Mutations in a minibinder against a Streptomycetaceae tail assembly chaperone

The target is a tail assembly chaperone from Streptomycetaceae.

Target sequence: MATRTFALNTEPHVADIGGTKLEFQPEVFGDEFMDAYVELREAQKAKGVDMDNLVDADPADVRRTVRALRLFLARQMLEDSAELILRLNVVKDGKTLETFRDLDDAEEYAAQHQGARVVDAFRLPTRVIVELLEWVVELFGGGSRPTTSSVASSTPSRQAGKRGTGVSPSRASTPTRGR

Starting binder sequence: GLEELLREAEELARELVRRAPELSDEQIERRVQDLFSKDPSLSIEEEKEIARRFFDEAEREARRRGDMGAYRRVKRNLYRYLIRLVLYGPPPSQ

Co-folded model of the target and the binder:
Amino acid sequence: MATRTFALNTEPHVADIGGTKLEFQPEVFGDEFMDAYVELREAQKAKGVDMDNLVDADPADVRRTVRALRLFLARQMLEDSAELILRLNVVKDGKTLETFRDLDDAEEYAAQHQGARVVDAFRLPTRVIVELLEWVVELFGGGSRPTTSSVASSTPSRQAGKRGTGVSPSRASTPTRGR
Amino acid sequence: GLEELLREAEELARELVRRAPELSDEQIERRVQDLFSKDPSLSIEEEKEIARRFFDEAEREARRRGDMGAYRRVKRNLYRYLIRLVLYGPPPSQ
């Protein structure tokens, strides 16, 4: 054999949760991972919650922490999966009044409707969120495995939702945020 | 200070890469924990700089030894520690 091909993985990693598939980026490099980690760490330092001891925690702190974990996961996902895990429903009397991606917007809307509350559209047990985080470590903690990108020039140039960059506010997703 | 921790991170990275075949994942994670626990006043940006220095040196040592598997394993254990810190807070006692 005279040809040796090194191909970058261009297929998403898939988590199948109860028949719903969440697709993660084929590659996430160290700078991208650490930028997402910094955002998560900031949420934890402000008022972190021990995921093994939720009974003592303020419910608002638990909600904020779980949202930060979903945001971290979303930054590792393809756009459609990121949108799904971040989607919020404002519900009242068992009916969805509106959907949002931004927690502050959802809460502002819910406050205008007595009896409404904000819930995640894609409900996940906390145990599954923790398992996904551990899996993300396995997927991306092995470091980069670059190969030629000539195979799929459709370069997955972004993804991870609308905040697939390392910017806390909002940042255009970009494959150029350093790697 | 920070400069001392950065040097310690580099030294630890080299040691863990060299000794990876004889260390368990738990032992590697414990050594990483010890590094990041030395100064509880570290800012998040300082934590990030220490981790970056650790990764860079681990990669360099692994290349010198021709053992990039050791780099990946050490990196995975650092990521595991960081995520567990967020999920569960600092481990009890040292």
């Amino acid at each position: 054999m005279a040809t040796r091909t090194f191909a970058l993985n261009t297929e998403p990693h898939v988590a199948d949760i109860g028949g719903t598939k969440l697709e993660f980026q084929p590659e996430v490099f160290g700078d991208e991972f650490m930028d997402a980690y910094v955002e998560l760490r900031e949420a934890q330092k402000a008022k972190g919650v021990d995921m093994d001891n939720l009974v003592d925690a303020d419910p608002a702190d638990v909600r904020r922490t779980v949202r930060a974990l979903r945001l971290f996961l979303a930054r590792q996902m393809l756009e459609d999966s990121a949108e799904l895990i971040l989607r919020l429903n404002v519900v009242k009397d068992g009916k969805t009044l509106e959907t949002f991606r931004d927690l502050d917007d959802a809460e502002e809307y819910a406050a205008q409707h007595q009896g409404a509350r904000v819930v995640d559209a894609f409900r996940l047990p906390t145990r599954v969120i923790v398992e996904l985080l551990e899996w993300v470590v396995e997927l991306f903690g092995g470091g980069s495995r670059p190969t030629t990108s000539s195979v799929a020039s459709s370069t997955p140039s972004r993804q991870a939702g609308k905040r697939g960059t390392g910017v806390s506010p909002s940042r255009a997703s970009t494959p150029t945020r350093g790697r | 200070g920070l400069e001392e921790l950065l040097r310690e991170a580099e030294e630890l990275a080299r040691e863990l890469v060299r000794r990876a075949p004889e260390l368990s994942d738990e032992q590697i994670e414990r050594r990483v924990q010890d590094l990041f626990s030395k100064d509880p006043s570290l800012s998040i940006e300082e934590e990030k700089e220490i981790a970056r220095r650790f990764f860079d040196e681990a990669e360099r040592e692994a290349r010198r030894r021709g053992d990039m598997g050791a780099y990946r394993r050490v990196k995975r254990n650092l990521y595991r520690y960081l995520i567990r810190l967020v999920l569960y807070g600092p481990p009890p006692s040292q």

All structures here are computed models of the binder with its target, so every outcome is a prediction rather than a measurement.

1. Q: With the starting binder as the parent sequence, what does Y88K in helix 4 do? A: It is predicted to be harmless, ranking about level, and is not kept. The tyrosine rests against target M51 and D52, whereas lysine only grazes D50 and D52. The binder shifts: its V86 gains a backbone hydrogen bond to target Q44, and its L87 leaves target L133. These changes may offset one another.

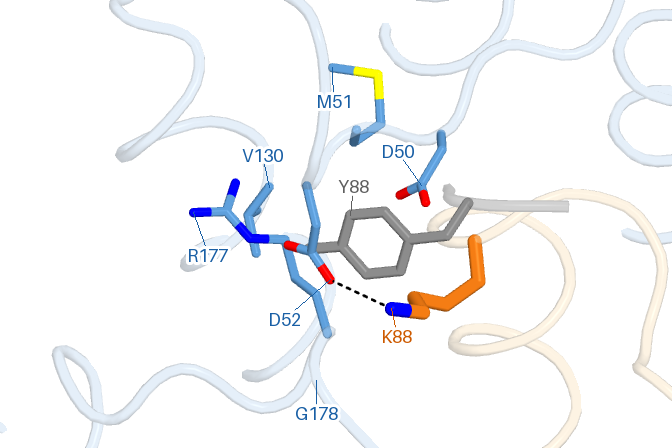
Y88K near target D50, M51 and D52, with the old side chain gray, the new one orange and target residues blue. The close-ups each come from a single predicted structure, whose polar contacts are dashed; the description keeps to bonds found in a majority of the models.

2. Q: How does R72L, also in helix 4, fare? A: Predicted binding is far weaker, so R72 stays. Arginine lies against target G142, while leucine scarcely reaches G141 and G142. Binder R76 also loses its backbone hydrogen bond with target G141, and binder L85 loses contact with target R41. Glycines offer exposed backbone and little greasy surface, which probably suits a long polar side chain better.

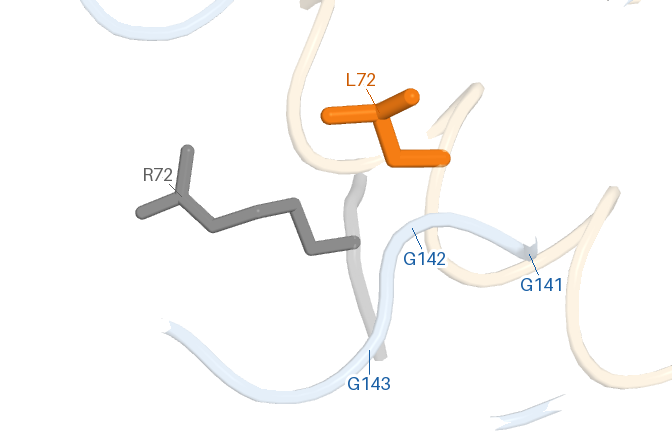
R72L beside target G141, G142 and G143.

3. Q: K75R exchanges one positive side chain for another in helix 4. Does it matter? A: The design ranks higher and becomes the parent sequence. Both residues touch target G141, but arginine also hydrogen bonds to its backbone, and binder R76 gains contact with target G142. The guanidinium group, with its several hydrogen bond donors, seems well suited to the exposed carbonyls at the end of this target helix.

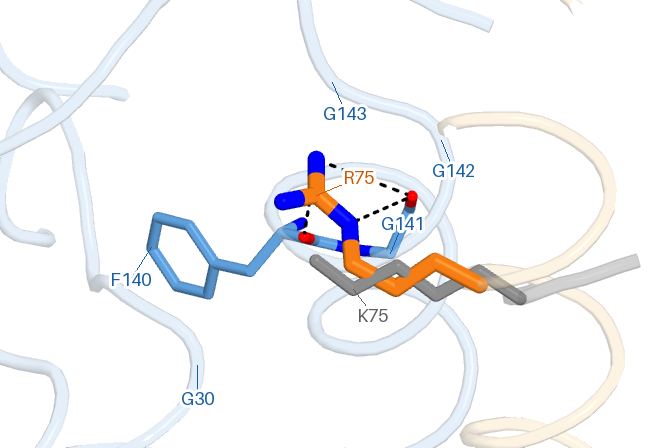
K75R with target F140, G141 and G142.

4. Q: What follows from F55M in helix 3? A: It is predicted to stabilize the complex and is carried forward. Old and new side chains both meet target M34, and binder A51 now touches M34 too. A flexible methionine may let the helix settle around M34 more closely than a rigid ring does.

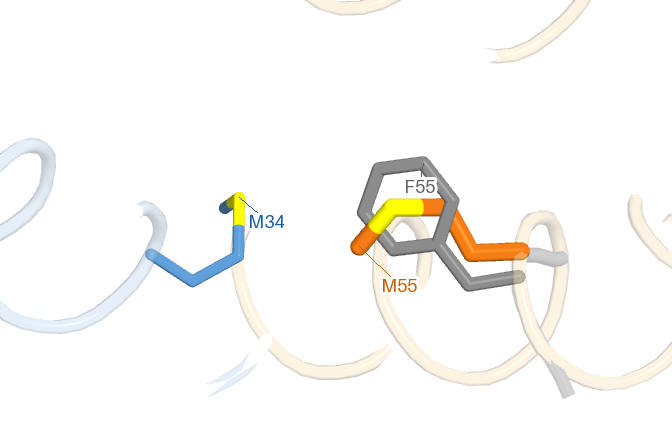
F55M next to target M34.

5. Q: What happens when E45Q removes a charge from helix 3? A: The rank is essentially unchanged, and the parent sequence keeps E45. Glutamate sits near the similarly charged target E42, while glutamine only brushes target V38 and E42. Relieving that repulsion brings no clear benefit, perhaps because this position lies at the edge of the interface.

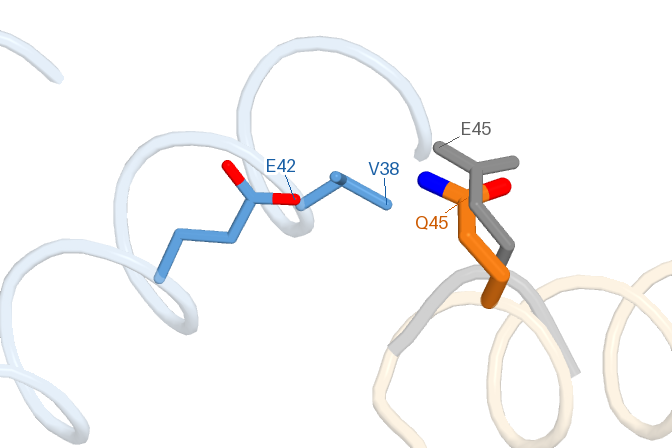
E45Q near target V38 and E42.

6. Q: Y79F removes a hydroxyl from helix 4. What is the effect? A: The mutation is predicted to be harmful and is dropped. Either ring contacts target F33, V137, F140 and G141. Binder R75 loses its packing against target G141, although binder E47 gains a hydrogen bond to target Y37. The hydroxyl may help position its neighbors, but the ring's own contacts do not explain the result.

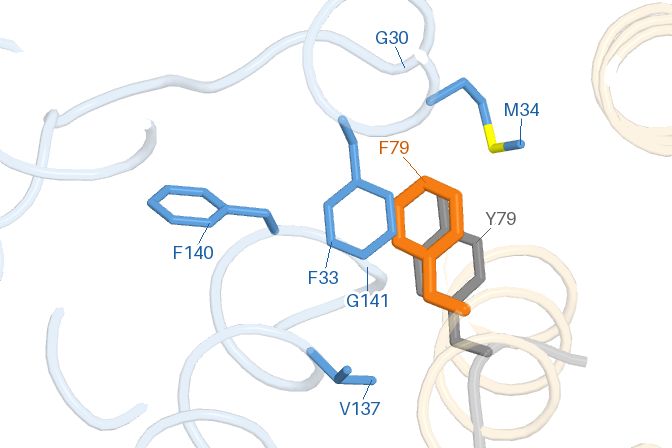
Y79F among target F33, V137, F140 and G141.

7. Q: How does L87F, near the end of helix 4, compare with the parent sequence? A: It ranks far lower, and L87 remains. Leucine nestles among target M51, L69, V130 and L133, with a main-chain hydrogen bond to M51. Phenylalanine reaches the same residues, but the binder moves, the hydrogen bond disappears and binder Y88 loses target M51. The ring is probably too bulky to seat properly in this hydrophobic pocket.

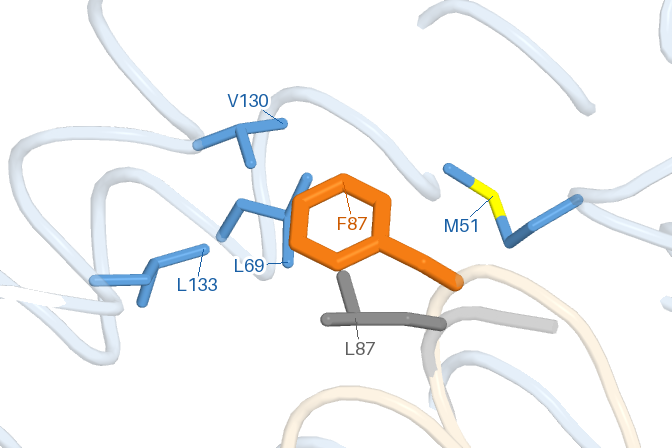
L87F among target M51, L69, V130 and L133.

8. Q: What about the same exchange earlier in that helix, L82F? A: It is predicted to destabilize the complex greatly and is set aside. Both side chains touch target M34 and Y37, but binder Y88 no longer reaches target M51. The larger ring may nudge the end of the helix away, though so small a change in contacts hardly accounts for so large a drop.

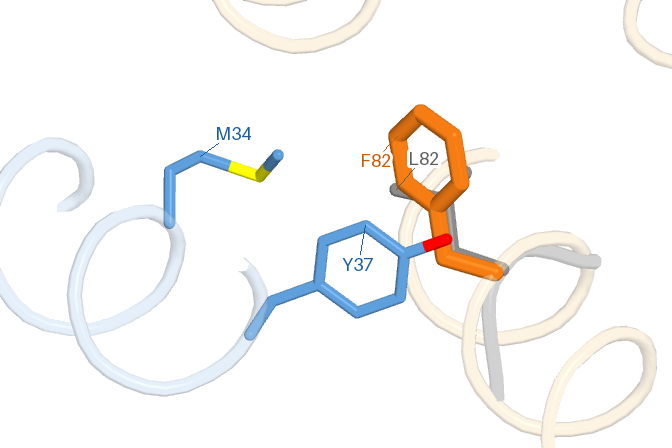
L82F beside target M34 and Y37.

9. Q: What does Y79L do by putting an aliphatic side chain in place of the ring? A: Predicted binding is much weaker, so Y79 stays. Tyrosine spans target F33, V137, F140 and G141, whereas leucine reaches only F33. Packing also lapses between binder R75 and target G141, and between binder R76 and target E138. Taken with the milder loss for Y79F, this suggests that both the broad ring and its hydroxyl contribute.

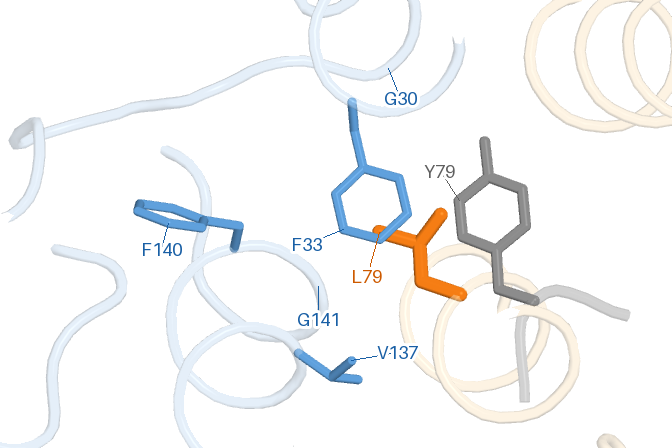
Y79L with target F33, V137, F140 and G141.

10. Q: Where does A51T in helix 3 rank? A: It ranks lower and is not adopted. Threonine touches target M34 as alanine does, but binder M55 loses M34 and binder Y88 loses target M51. A new backbone hydrogen bond from binder L82 to target Y37 apparently fails to compensate. The branched side chain may crowd the space around M34, and threonine also favors helices less than alanine.

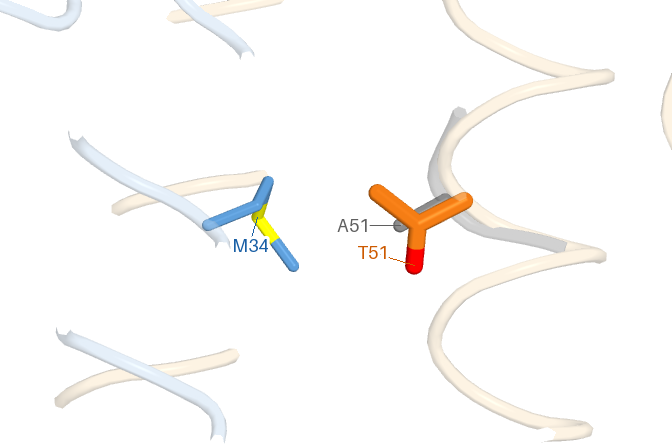
A51T next to target M34.

11. Q: I44A shortens a side chain in helix 3. What is the outcome? A: It is predicted to be helpful and joins K75R and F55M in the parent sequence. Isoleucine contacts target V38, R41, E42 and K45, and alanine retains only V38 and R41. However, binder E47 now hydrogen bonds to target Y37 and lies against R41. Less bulk plausibly lets E47 sit more favorably, outweighing the lost contacts.

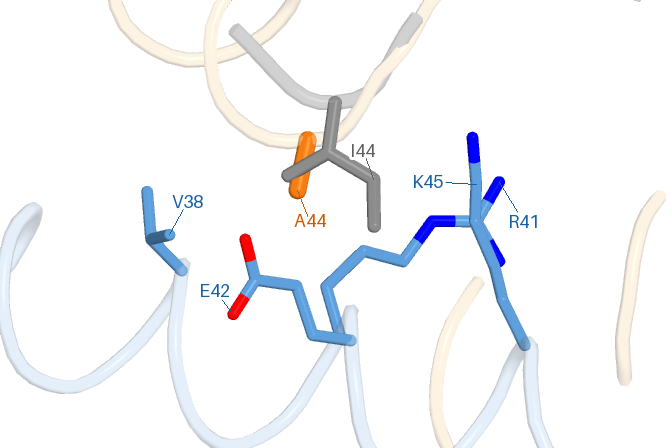
I44A near target V38, R41, E42 and K45.

12. Q: What does the charge reversal K48E in helix 3 bring? A: Predicted binding is weaker, and K48 is retained. Contact with target M34 and V38 persists, but a salt bridge to target D35 gives way to neighboring negative charges. Trading attraction for repulsion is the likely cause.

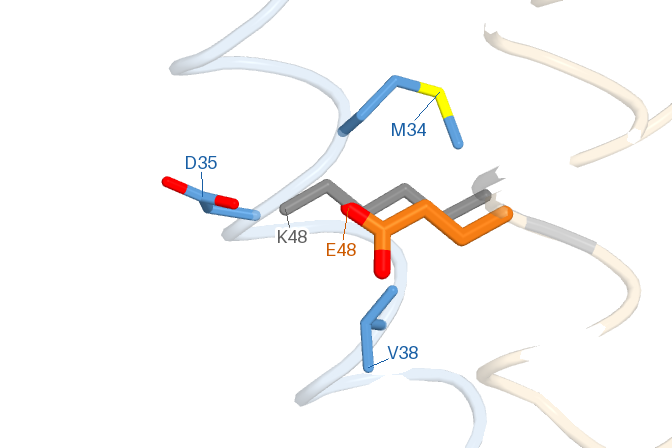
K48E with target M34, D35 and V38.

13. Q: How does the hydrophobic mutation A51L fare? A: It is predicted to be harmful, so A51 stays. Leucine keeps target M34 and adds Y37, and further contacts appear, including a salt bridge from binder E47 to target K45. Yet E47 loses its hydrogen bond to target Y37, while binder A44 and I83 lose target V38 and F33, respectively. With threonine also ranking lower, this position seems to need a small residue.

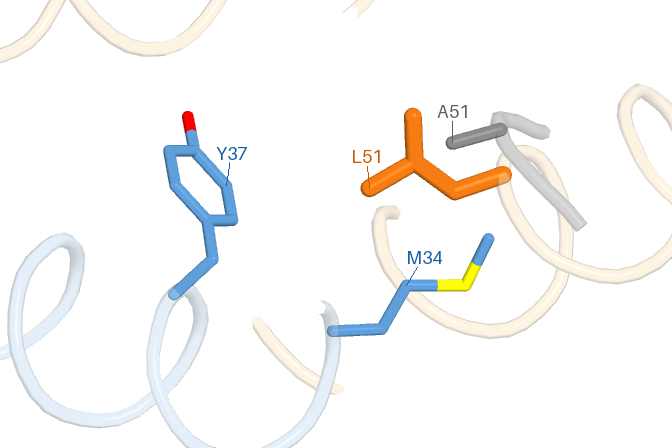
A51L beside target M34 and Y37.

14. Q: What results when L85D puts a negative charge in helix 4? A: The design ranks about the same, and the parent sequence is unchanged. Leucine leans on target R41, whereas aspartate forms a salt bridge with it, and binder L87 loses target V130. Arginine has both a hydrocarbon stem and a charged tip, which may be why either partner serves.

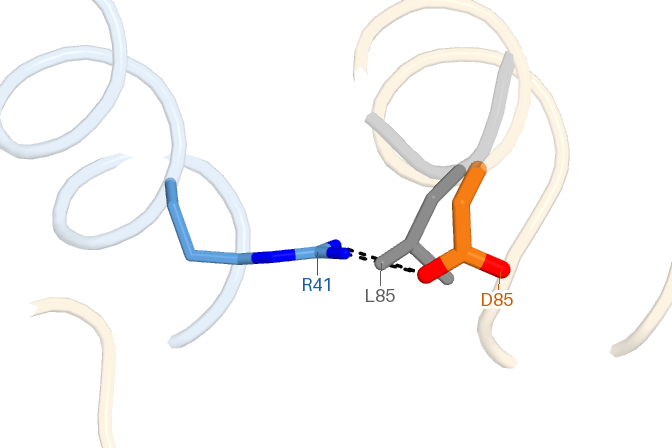
L85D near target R41, with the old binder superimposed on the new pose.

15. Q: Does R76K in helix 4 alter the prediction? A: It is predicted to be harmless, with no clear gain, and R76 stays. Lysine still touches target G141 and G142 but gives up the packing and salt bridge with target E138. Binder R80 pairs with E138 instead, which probably makes up the difference.

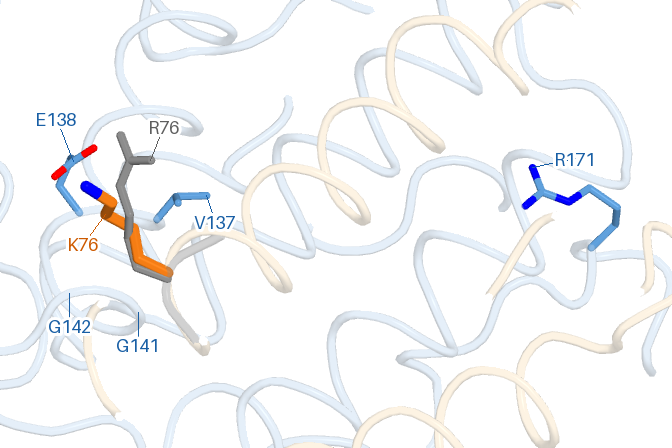
R76K with target E138, G141 and G142.

16. Q: V86I adds a carbon to a side chain in helix 4. How does the design respond? A: It ranks lower, and V86 is kept. Valine fits against target Y37, L40, R41 and Q44. Isoleucine loses Q44, while binder A44 picks up target E42. That a larger residue loses a neighbor suggests a snug site that valine already fills.

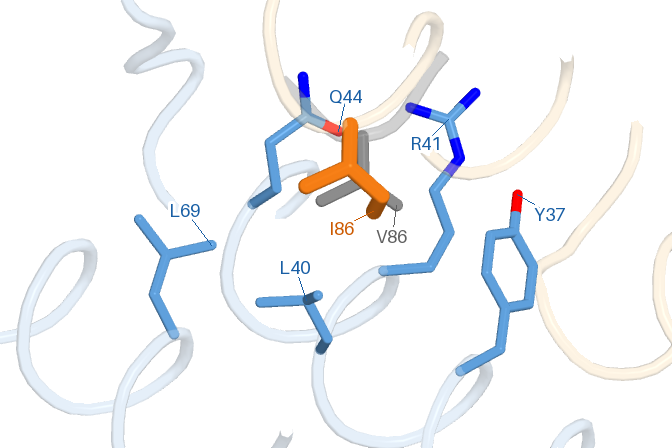
V86I among target Y37, L40, R41 and Q44.

The best design carries K75R, F55M and I44A. It ranks far higher than the starting binder, and its interface is predicted with confidence.

Final binder sequence: GLEELLREAEELARELVRRAPELSDEQIERRVQDLFSKDPSLSAEEEKEIARRFMDEAEREARRRGDMGAYRRVRRNLYRYLIRLVLYGPPPSQ

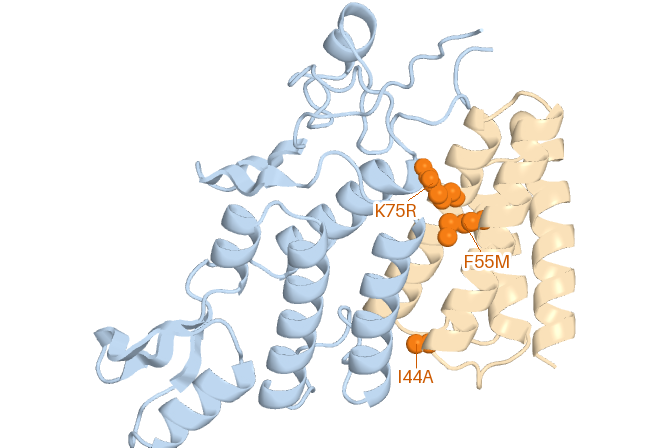
The final complex, with the target pale blue, the binder pale orange and the side chains introduced by I44A, F55M and K75R as orange spheres.

The predictions favor a binder whose helix 4 presents closely sized, largely hydrophobic side chains. These are tyrosine at 79 across target F33, V137 and F140, leucine at 82 against M34 and Y37, valine at 86 beside L40 and Q44, and leucine at 87 in the pocket by M51. Binder I83 also contacts this surface, though it is not varied. Facing the target's glycine-rich helix end, arginine is favored at binder positions 72 and 75, with a positive residue at 76 or 80 to pair with target E138.

On helix 3, the predictions favor alanine at 44 and 51, a flexible methionine at 55 against target M34, and a positive charge at 48 opposite target D35. In this arrangement binder E47 reaches target Y37 and R41. Binder positions 45, 76, 85 and 88 tolerate the mutations tried. The changes to avoid most are phenylalanine at 82 or 87 and leucine at 72 or 79, followed by extra bulk at 44, 51 or 86, loss of the hydroxyl at 79 and a negative charge at 48.